The target is the HTH-type transcriptional regulator RutR from Candidatus Izimaplasma, or possibly one domain of it. Its site is a mostly helical surface, with hydrophobic side chains alongside charged residues and a short loop. The binder is a 63-residue, three-helix minibinder.

Target sequence: MDENKRKHILFTAMKLFNEFGFHATPTSKIAKKAKVSVGTLFNYFPTKEDLIHAIYGDIKYHSKSVFINQIRDCQTSHDTMRNMWAAVITWGIENPEEFNYMELFLHSPFKKMYLDEKKMETFTKFRISILQSISPKTICVQYPEYSTVFIDNALHATINFLLENEINDKGHFINSSFELLWNGFSQK

Starting binder: MSKEVIKAKLFIFFIASPDEPLPDEIFELMEQAIKVIDNDGDKEELKRLLDEIIKKWLETPKQ

Predicted complex (target, then binder):
């Protein structure tokens, strides 16, 4: 499998899905725009769903090391969480096509196709255990699932705001948005 | 590294998505981490689990 051709197909498809949505983007249009035959596209991605998932997986594969590297040497919980917040937001505003695709995917019927019920339960419990261990606040202790949804949405809202608005000092804005969240969830 | 910093770094999995194809052994490590966290367990064990979870996550192949 030619990795350069695979990446080209994924990038082409991502842009078309972002522009037209999943339903209105047939694989024949993707093949034509990517300058490959429909047969060639099928050999790489047997279904449209395979292509949709491969784009999301490629985004996650290439971004995770960036996030981990930003927190590797942090010495406090505050700095670790701040650097993680900043890394995700900076990535989102520097990679708007990829961020927009993640938004499209997460609000689509294609989300959550990989984990069985048991693995999903473990993943959810893991995130909740971590949240509750670092935040004694009532909302985190009594309503941990809400708190995780809130944090996820705060990240996405901050990225979208910065993509849609001119902010002179984005670094200051990102740090201020983190402190808003941190003061709400931390015991300090 | 304090236990609180280790827990904060495990929070990186807030970014990971359950629709990501994660290797099966990462879930066994998560179960172990849940037990250590919930029982206020050993700091060195939690650090070992952190290092293993991050290693397995980074080793996850492309789709």
């Amino acid at each position: 499998m030619d990795e350069n051709k695979r990446k080209h197909i994924l990038f082409t498809a991502m842009k078309l899905f972002n522009e037209f949505g999943f339903h209105a983007t047939p694989t024949s249009k993707i093949a034509k725009k990517a300058k490959v035959s429909v047969g060639t596209l099928f050999n790489y991605f047997p279904t449209k769903e395979d292509l949709i998932h491969a784009i999301y997986g490629d985004i996650k594969y290439h971004s995770k090391s960036v996030f981990i590297n930003q927190i590797r040497d942090c010495q406090t919980s505050h700095d670790t969480m701040r650097n993680m917040w900043a890394a995700v937001i900076t990535w989102g505003i520097e990679n708007p096509e990829e961020f927009n695709y993640m938004e499209l995917f997460l609000h689509s019927p294609f989300k959550k196709m990989y984990l069985d019920e048991k693995k999903m339960e473990t993943f959810t419990k893991f995130r909740i255990s971590i949240l509750q261990s670092i935040s004694p606040k009532t909302i985190c202790v009594q309503y941990p699932e809400y708190s995780t949804v809130f944090i996820d949405n705060a990240l996405h809202a901050t990225i979208n705001f910065l993509l849609e608005n001119e902010i002179n000092d984005k670094g200051h804005f990102i740090n201020s948005s983190f402190e808003l969240l941190w003061n709400g969830f931390s015991q300090k | 590294m304090s236990k609180e910093v280790i827990k904060a770094k495990l929070f990186i999995f807030f970014i990971a998505s359950p629709d990501e194809p994660l290797p099966d052994e990462i879930f066994e490590l998560m179960e172990q981490a849940i037990k250590v966290i919930d029982n206020d367990g050993d700091k060195e064990e939690l650090k070992r689990l952190l290092d293993e979870i991050i290693k397995k996550w980074l080793e996850t192949p492309k789709q």

Every structure and effect described here comes from computational prediction, not measurement. Each step changes binder residues in the best design so far and is judged against that design.

What would you expect from F13S, which replaces a helix 1 ring resting on target F126?

Result: Expect weaker binding. Serine only grazes target I68 and I71, and losing the aromatic contact is the likely cost.

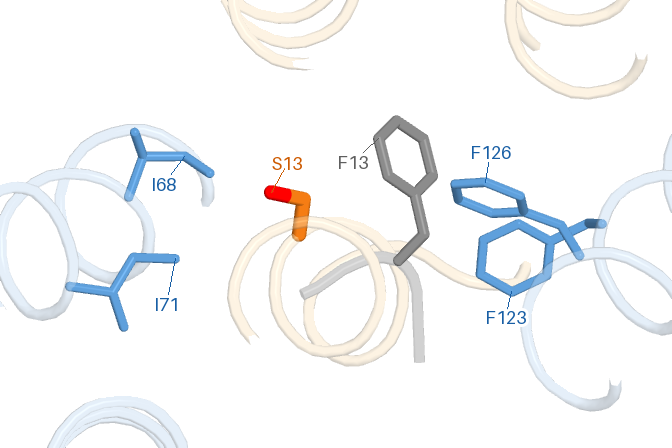
F13S near target I68, I71 and F126, with the old side chain gray, the new one orange and target residues blue. Only one of the repeated predictions is pictured each time, with dashes for its possible hydrogen bonds; the discussion ignores those that don't recur across predictions.

In helix 1, I12 touches target F67, I71 and M84, and I15 touches target M84 and V88. Would you keep I12T/I15K or drop it?

Result: Drop it; predicted binding suffers. T12 meets target T80, M81 and M84, while K15 makes little contact. Polar groups probably suit this greasy patch poorly, though neither change is tested alone.

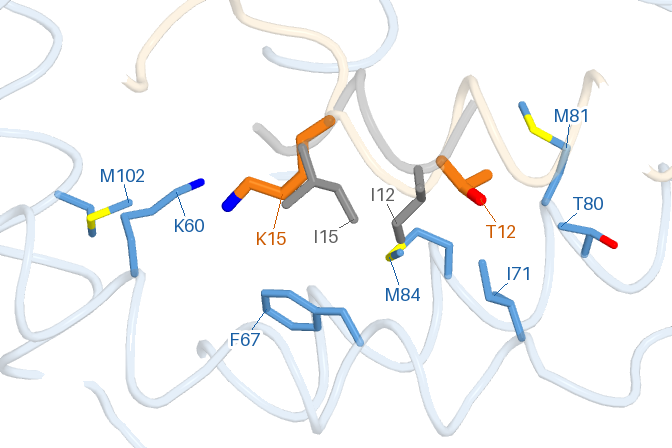
I12T/I15K with target K60, F67, I71 and M84.

Does I37A, which trims a helix 2 side chain lying against target S129, leave the target bound more firmly?

Result: No, less firmly, as modelled. Alanine holds no steady contact, and binder E31 loses target T122. This position seems to need more reach.

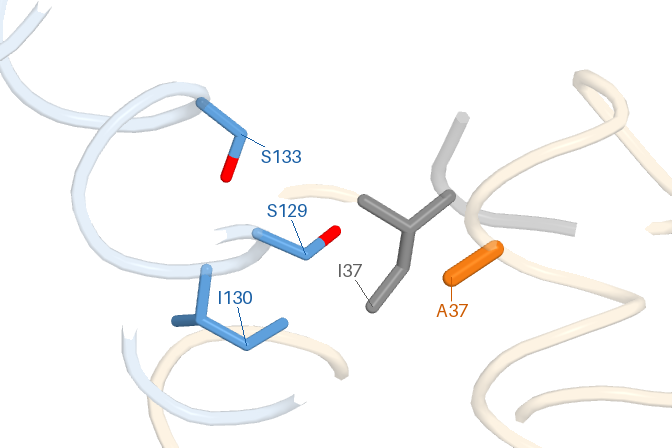
I37A with target S129, I130 and S133.

Binder F13 touches target F126, and loop residue D19 touches target Y56. Does F13Y/D19K sacrifice binding strength?

Result: Yes, the predicted loss is large. Y13 has no stable partner, and K19 only brushes target K60. A hydroxyl among hydrophobic groups, or one positive charge near another, could be responsible.

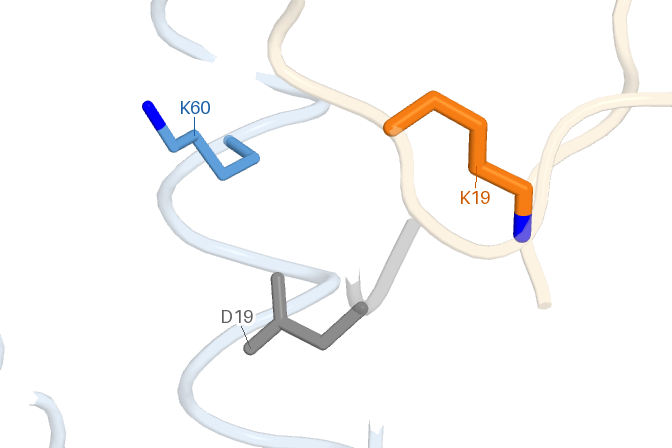
D19K near target K60, with the old binder laid onto the new pose.

Does I12V/M30I make the binder less effective, given that I12 sits against target F67, I71 and M84, and M30 in helix 2 against target T122, F123 and F126?

Result: No, it is predicted to be about equally effective, and is not carried forward. V12 gives up target F67 and I30 gives up target F123, but the remaining hydrophobic packing apparently suffices.

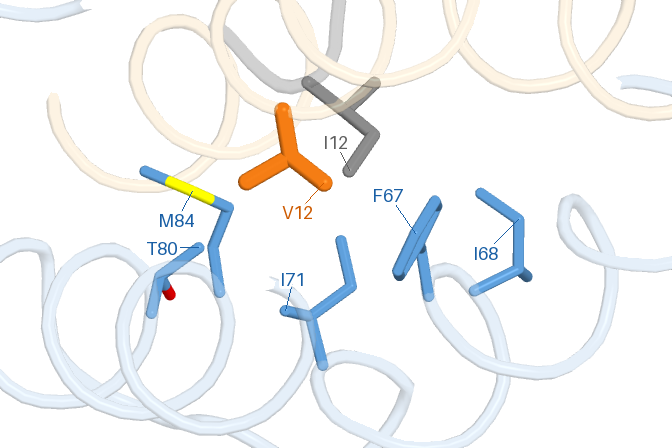
I12V with target F67, I71 and M84.

Does P61I, in the binder's tail where proline skims target Y61, improve complementarity?

Result: No, computed binding is far worse. I61 gains packing and a backbone hydrogen bond with target Y61, but binder I54 loses target I68, and binder W57 loses its backbone bond to target K64. Proline's rigidity may help seat the neighbouring helix 3.

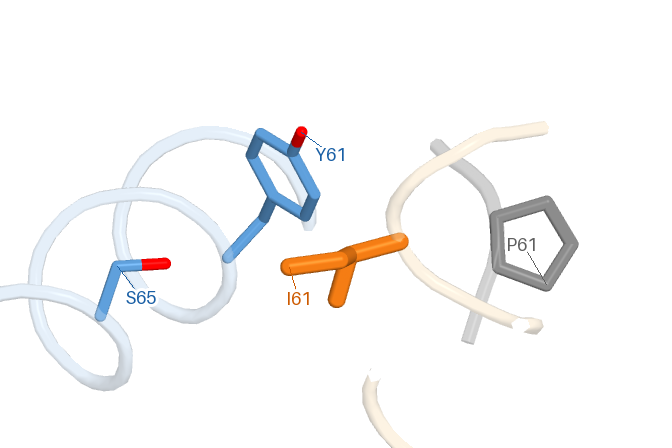
P61I with target Y61 and S65.

Binder I12 contacts target F67, I71 and M84, while W57 in helix 3 contacts target K64 and I68. What would you expect from I12F/W57E?

Result: Expect weaker binding. F12 keeps the same partners, while E57 forms a salt bridge with target K64 but loses target I68. The missing tryptophan may be the cause, although crowding by F12 cannot be excluded.

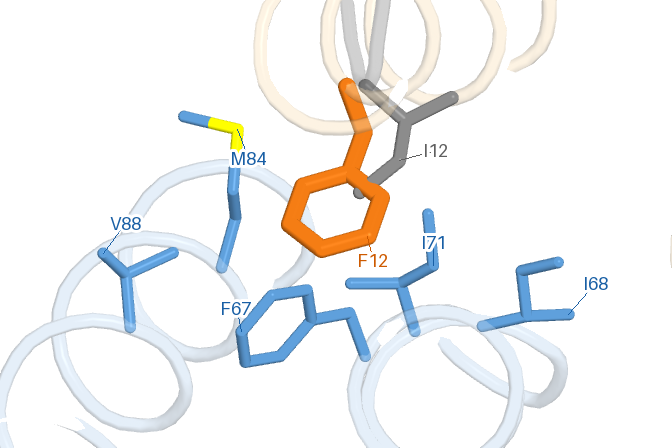
I12F with target F67, I71 and M84.

Would you keep A8M, which lengthens a helix 1 residue facing target S77, T80 and M81?

Result: Either way; predicted binding hardly shifts, so alanine stays. Methionine also reaches target I134 and W182, but the extra contacts bring no evident benefit.

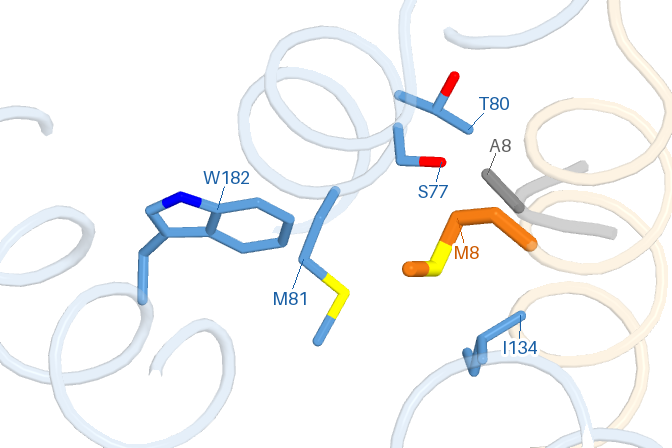
A8M with target S77, T80, M81, I134 and W182.

In helix 1, F14 lies against target R127, T148 and I151, and A16 grazes target K60. Does F14W/A16G hold the target more firmly?

Result: No, about as firmly in the prediction, and neither change is kept. W14 adds target L131 and a hydrogen bond to target D152, while G16 makes a backbone bond to target K60. Glycine's tendency to loosen helices may offset these gains.

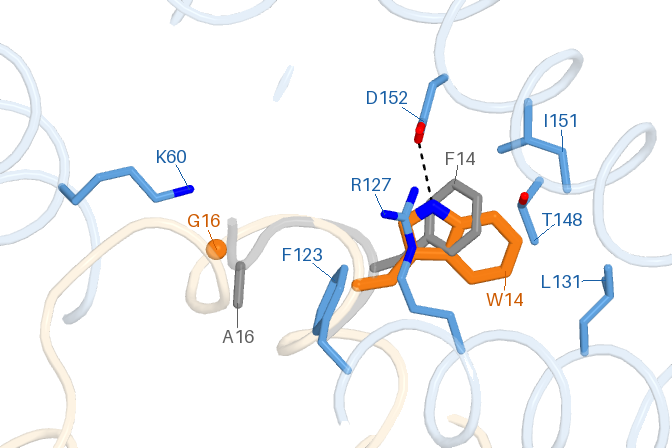
F14W/A16G with target K60, R127, L131 and D152.

In helix 2, F27 covers target K119 and T122, and I37 meets target S129. Does F27D/I37Y sacrifice strength?

Result: Yes, predicted strength falls sharply. D27 scarcely reaches the old partners. Y37 hydrogen-bonds to target S133, but binder D38 loses its bond to target S129. Lost nonpolar packing at position 27 is one plausible cause.

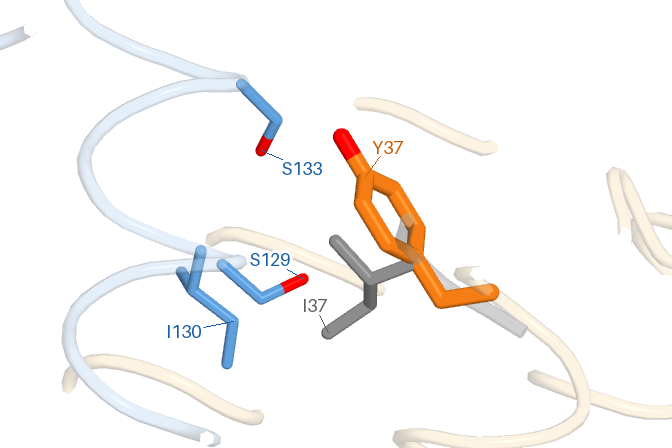
I37Y with target S129, I130 and S133.

Binder M30 touches target T122, F123 and F126, and L58 in helix 3 touches target S65 and I68. Does M30G/L58K render the binder less effective?

Result: Probably so, by the prediction. Both new residues make only glancing contact, and the binder shifts on the target. Removing hydrophobic support from two helices may explain the movement.

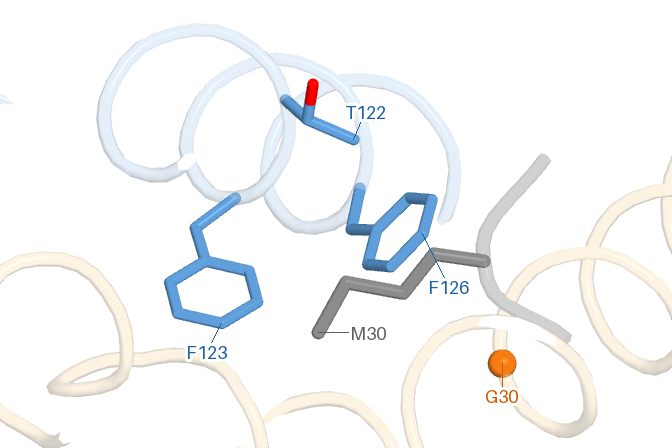
M30G with target T122, F123 and F126.

Does F14D/W57D improve complementarity where F14 meets target R127, T148 and I151, and W57 meets target K64 and I68?

Result: No, modelled binding worsens greatly. The aspartates form salt bridges with target R127 and K64, but binder A33 and I54 lose their packing. The charge pairs apparently fail to repay the cost of placing acids beside hydrophobic surfaces.

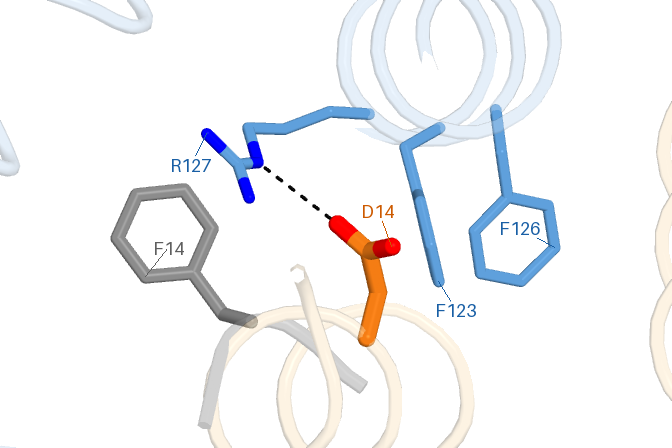
F14D with target F123, F126 and R127, the old binder laid onto the new pose.

Binder F27 rests on target K119 and T122. In the tail, K62 pairs with target E3 and touches target Y61 and H62. What would you expect from F27I/K62P?

Result: Expect stronger binding; this becomes the best design so far. I27 keeps both partners, P62 retains only target Y61, and binder F13 and F14 gain target F123 and L131, respectively. Proline may steady the tail, or isoleucine may fit better; their contributions cannot be separated.

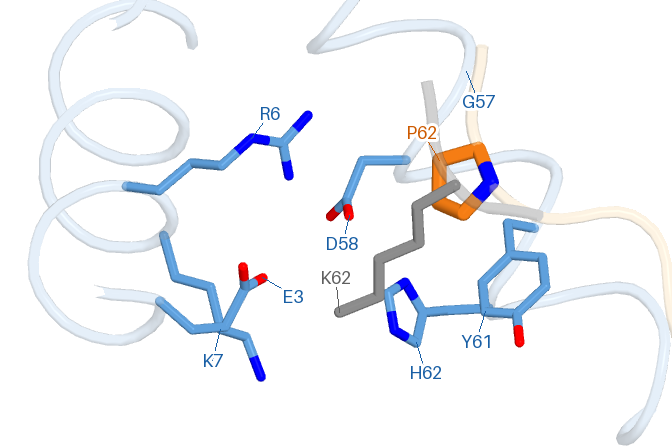
K62P with target E3, Y61 and H62.

Would you keep or drop F14S, which removes a ring now touching target R127, L131 and T148?

Result: Keep it; predicted binding improves. S14 sits against target F123, F126 and R127, and binder K7 gains a hydrogen bond to target S133. A small, uncharged residue may let helix 1 settle better, though the contacts do not clearly explain the gain.

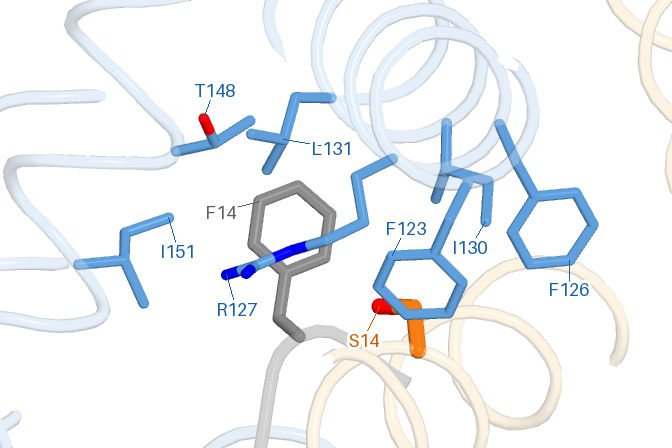
F14S with target F123, F126, R127 and L131.

Early in helix 1, V5 touches target loop residue T76, while binder L58 leans on target I68. Does V5Y/L58F leave the target bound more firmly?

Result: Yes, more firmly as computed, and both changes are carried forward. Y5 lies along target C74, Q75 and T76, hydrogen-bonding to the backbone of the first two, while F58 keeps target I68. The broader hold on the loop likely contributes.

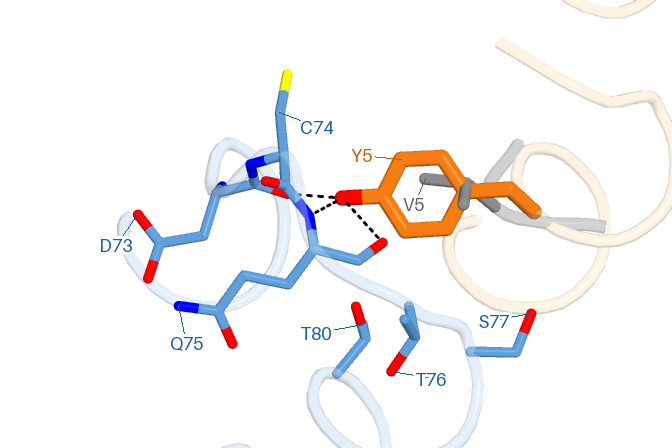
V5Y with target C74, Q75 and T76.

Does Y5S, which removes the ring lying along target C74, Q75 and T76, sacrifice binding strength?

Result: Yes, predicted strength drops, so tyrosine stays. Serine still bonds to the backbone of target Q75 and touches target T76, but loses target C74. This single change suggests that tyrosine's reach and surface matter in their own right.

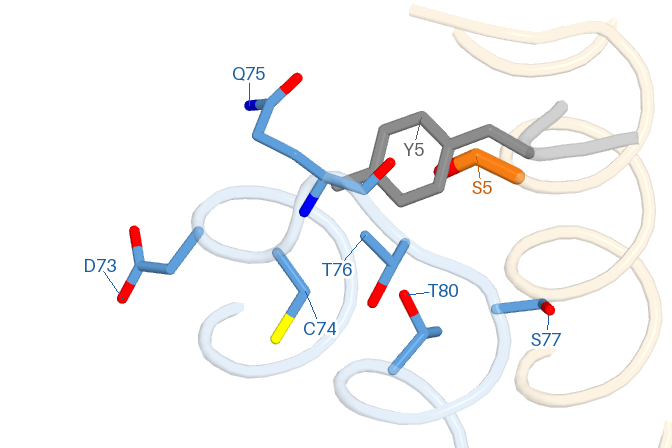
Y5S with target C74, Q75 and T76.

The best design overall carries V5Y/F14S/F27I/L58F/K62P. It is predicted to bind far better than the start, with a confidently modelled interface.

Final binder: MSKEYIKAKLFIFSIASPDEPLPDEIIELMEQAIKVIDNDGDKEELKRLLDEIIKKWFETPPQ

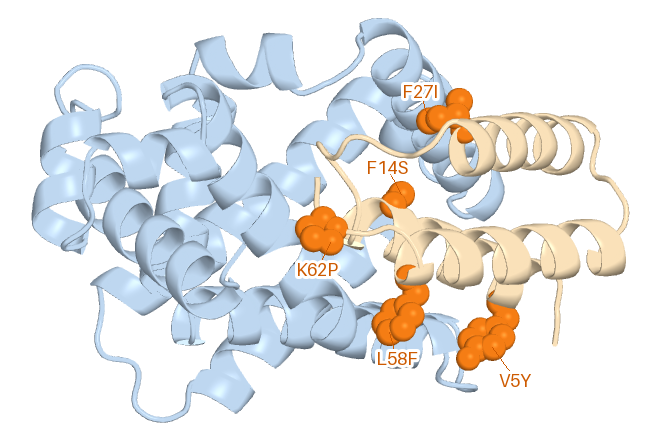
The final complex, with the target pale blue, the binder pale orange and side chains that differ from the start as orange spheres.

What does this target want from a binder?

The predictions favor a hydrophobic face on helix 1, where L10, F11, I12, F13 and I15 cover target I71, M81, M84, F126 and I130. Alongside it, they favor tyrosine at position 5 to span the target loop and a small, neutral serine at 14, which hydrogen-bonds to target R127 in the final model.

Helix 2 does best with nonpolar side chains at 27, 30 and 37, facing the target stretch from K119 to I130. Helix 3 uses W57 and F58 against target K64 and I68, followed by prolines at 61 and 62. Binder D19, E20 and D24 pair with target lysines.

The predictions argue against shrinking binder positions 5, 13 or 37 and against replacing P61 with isoleucine. Variants that swap hydrophobic contact residues for charged ones also fare poorly, even when a salt bridge forms, though each carries two changes at once.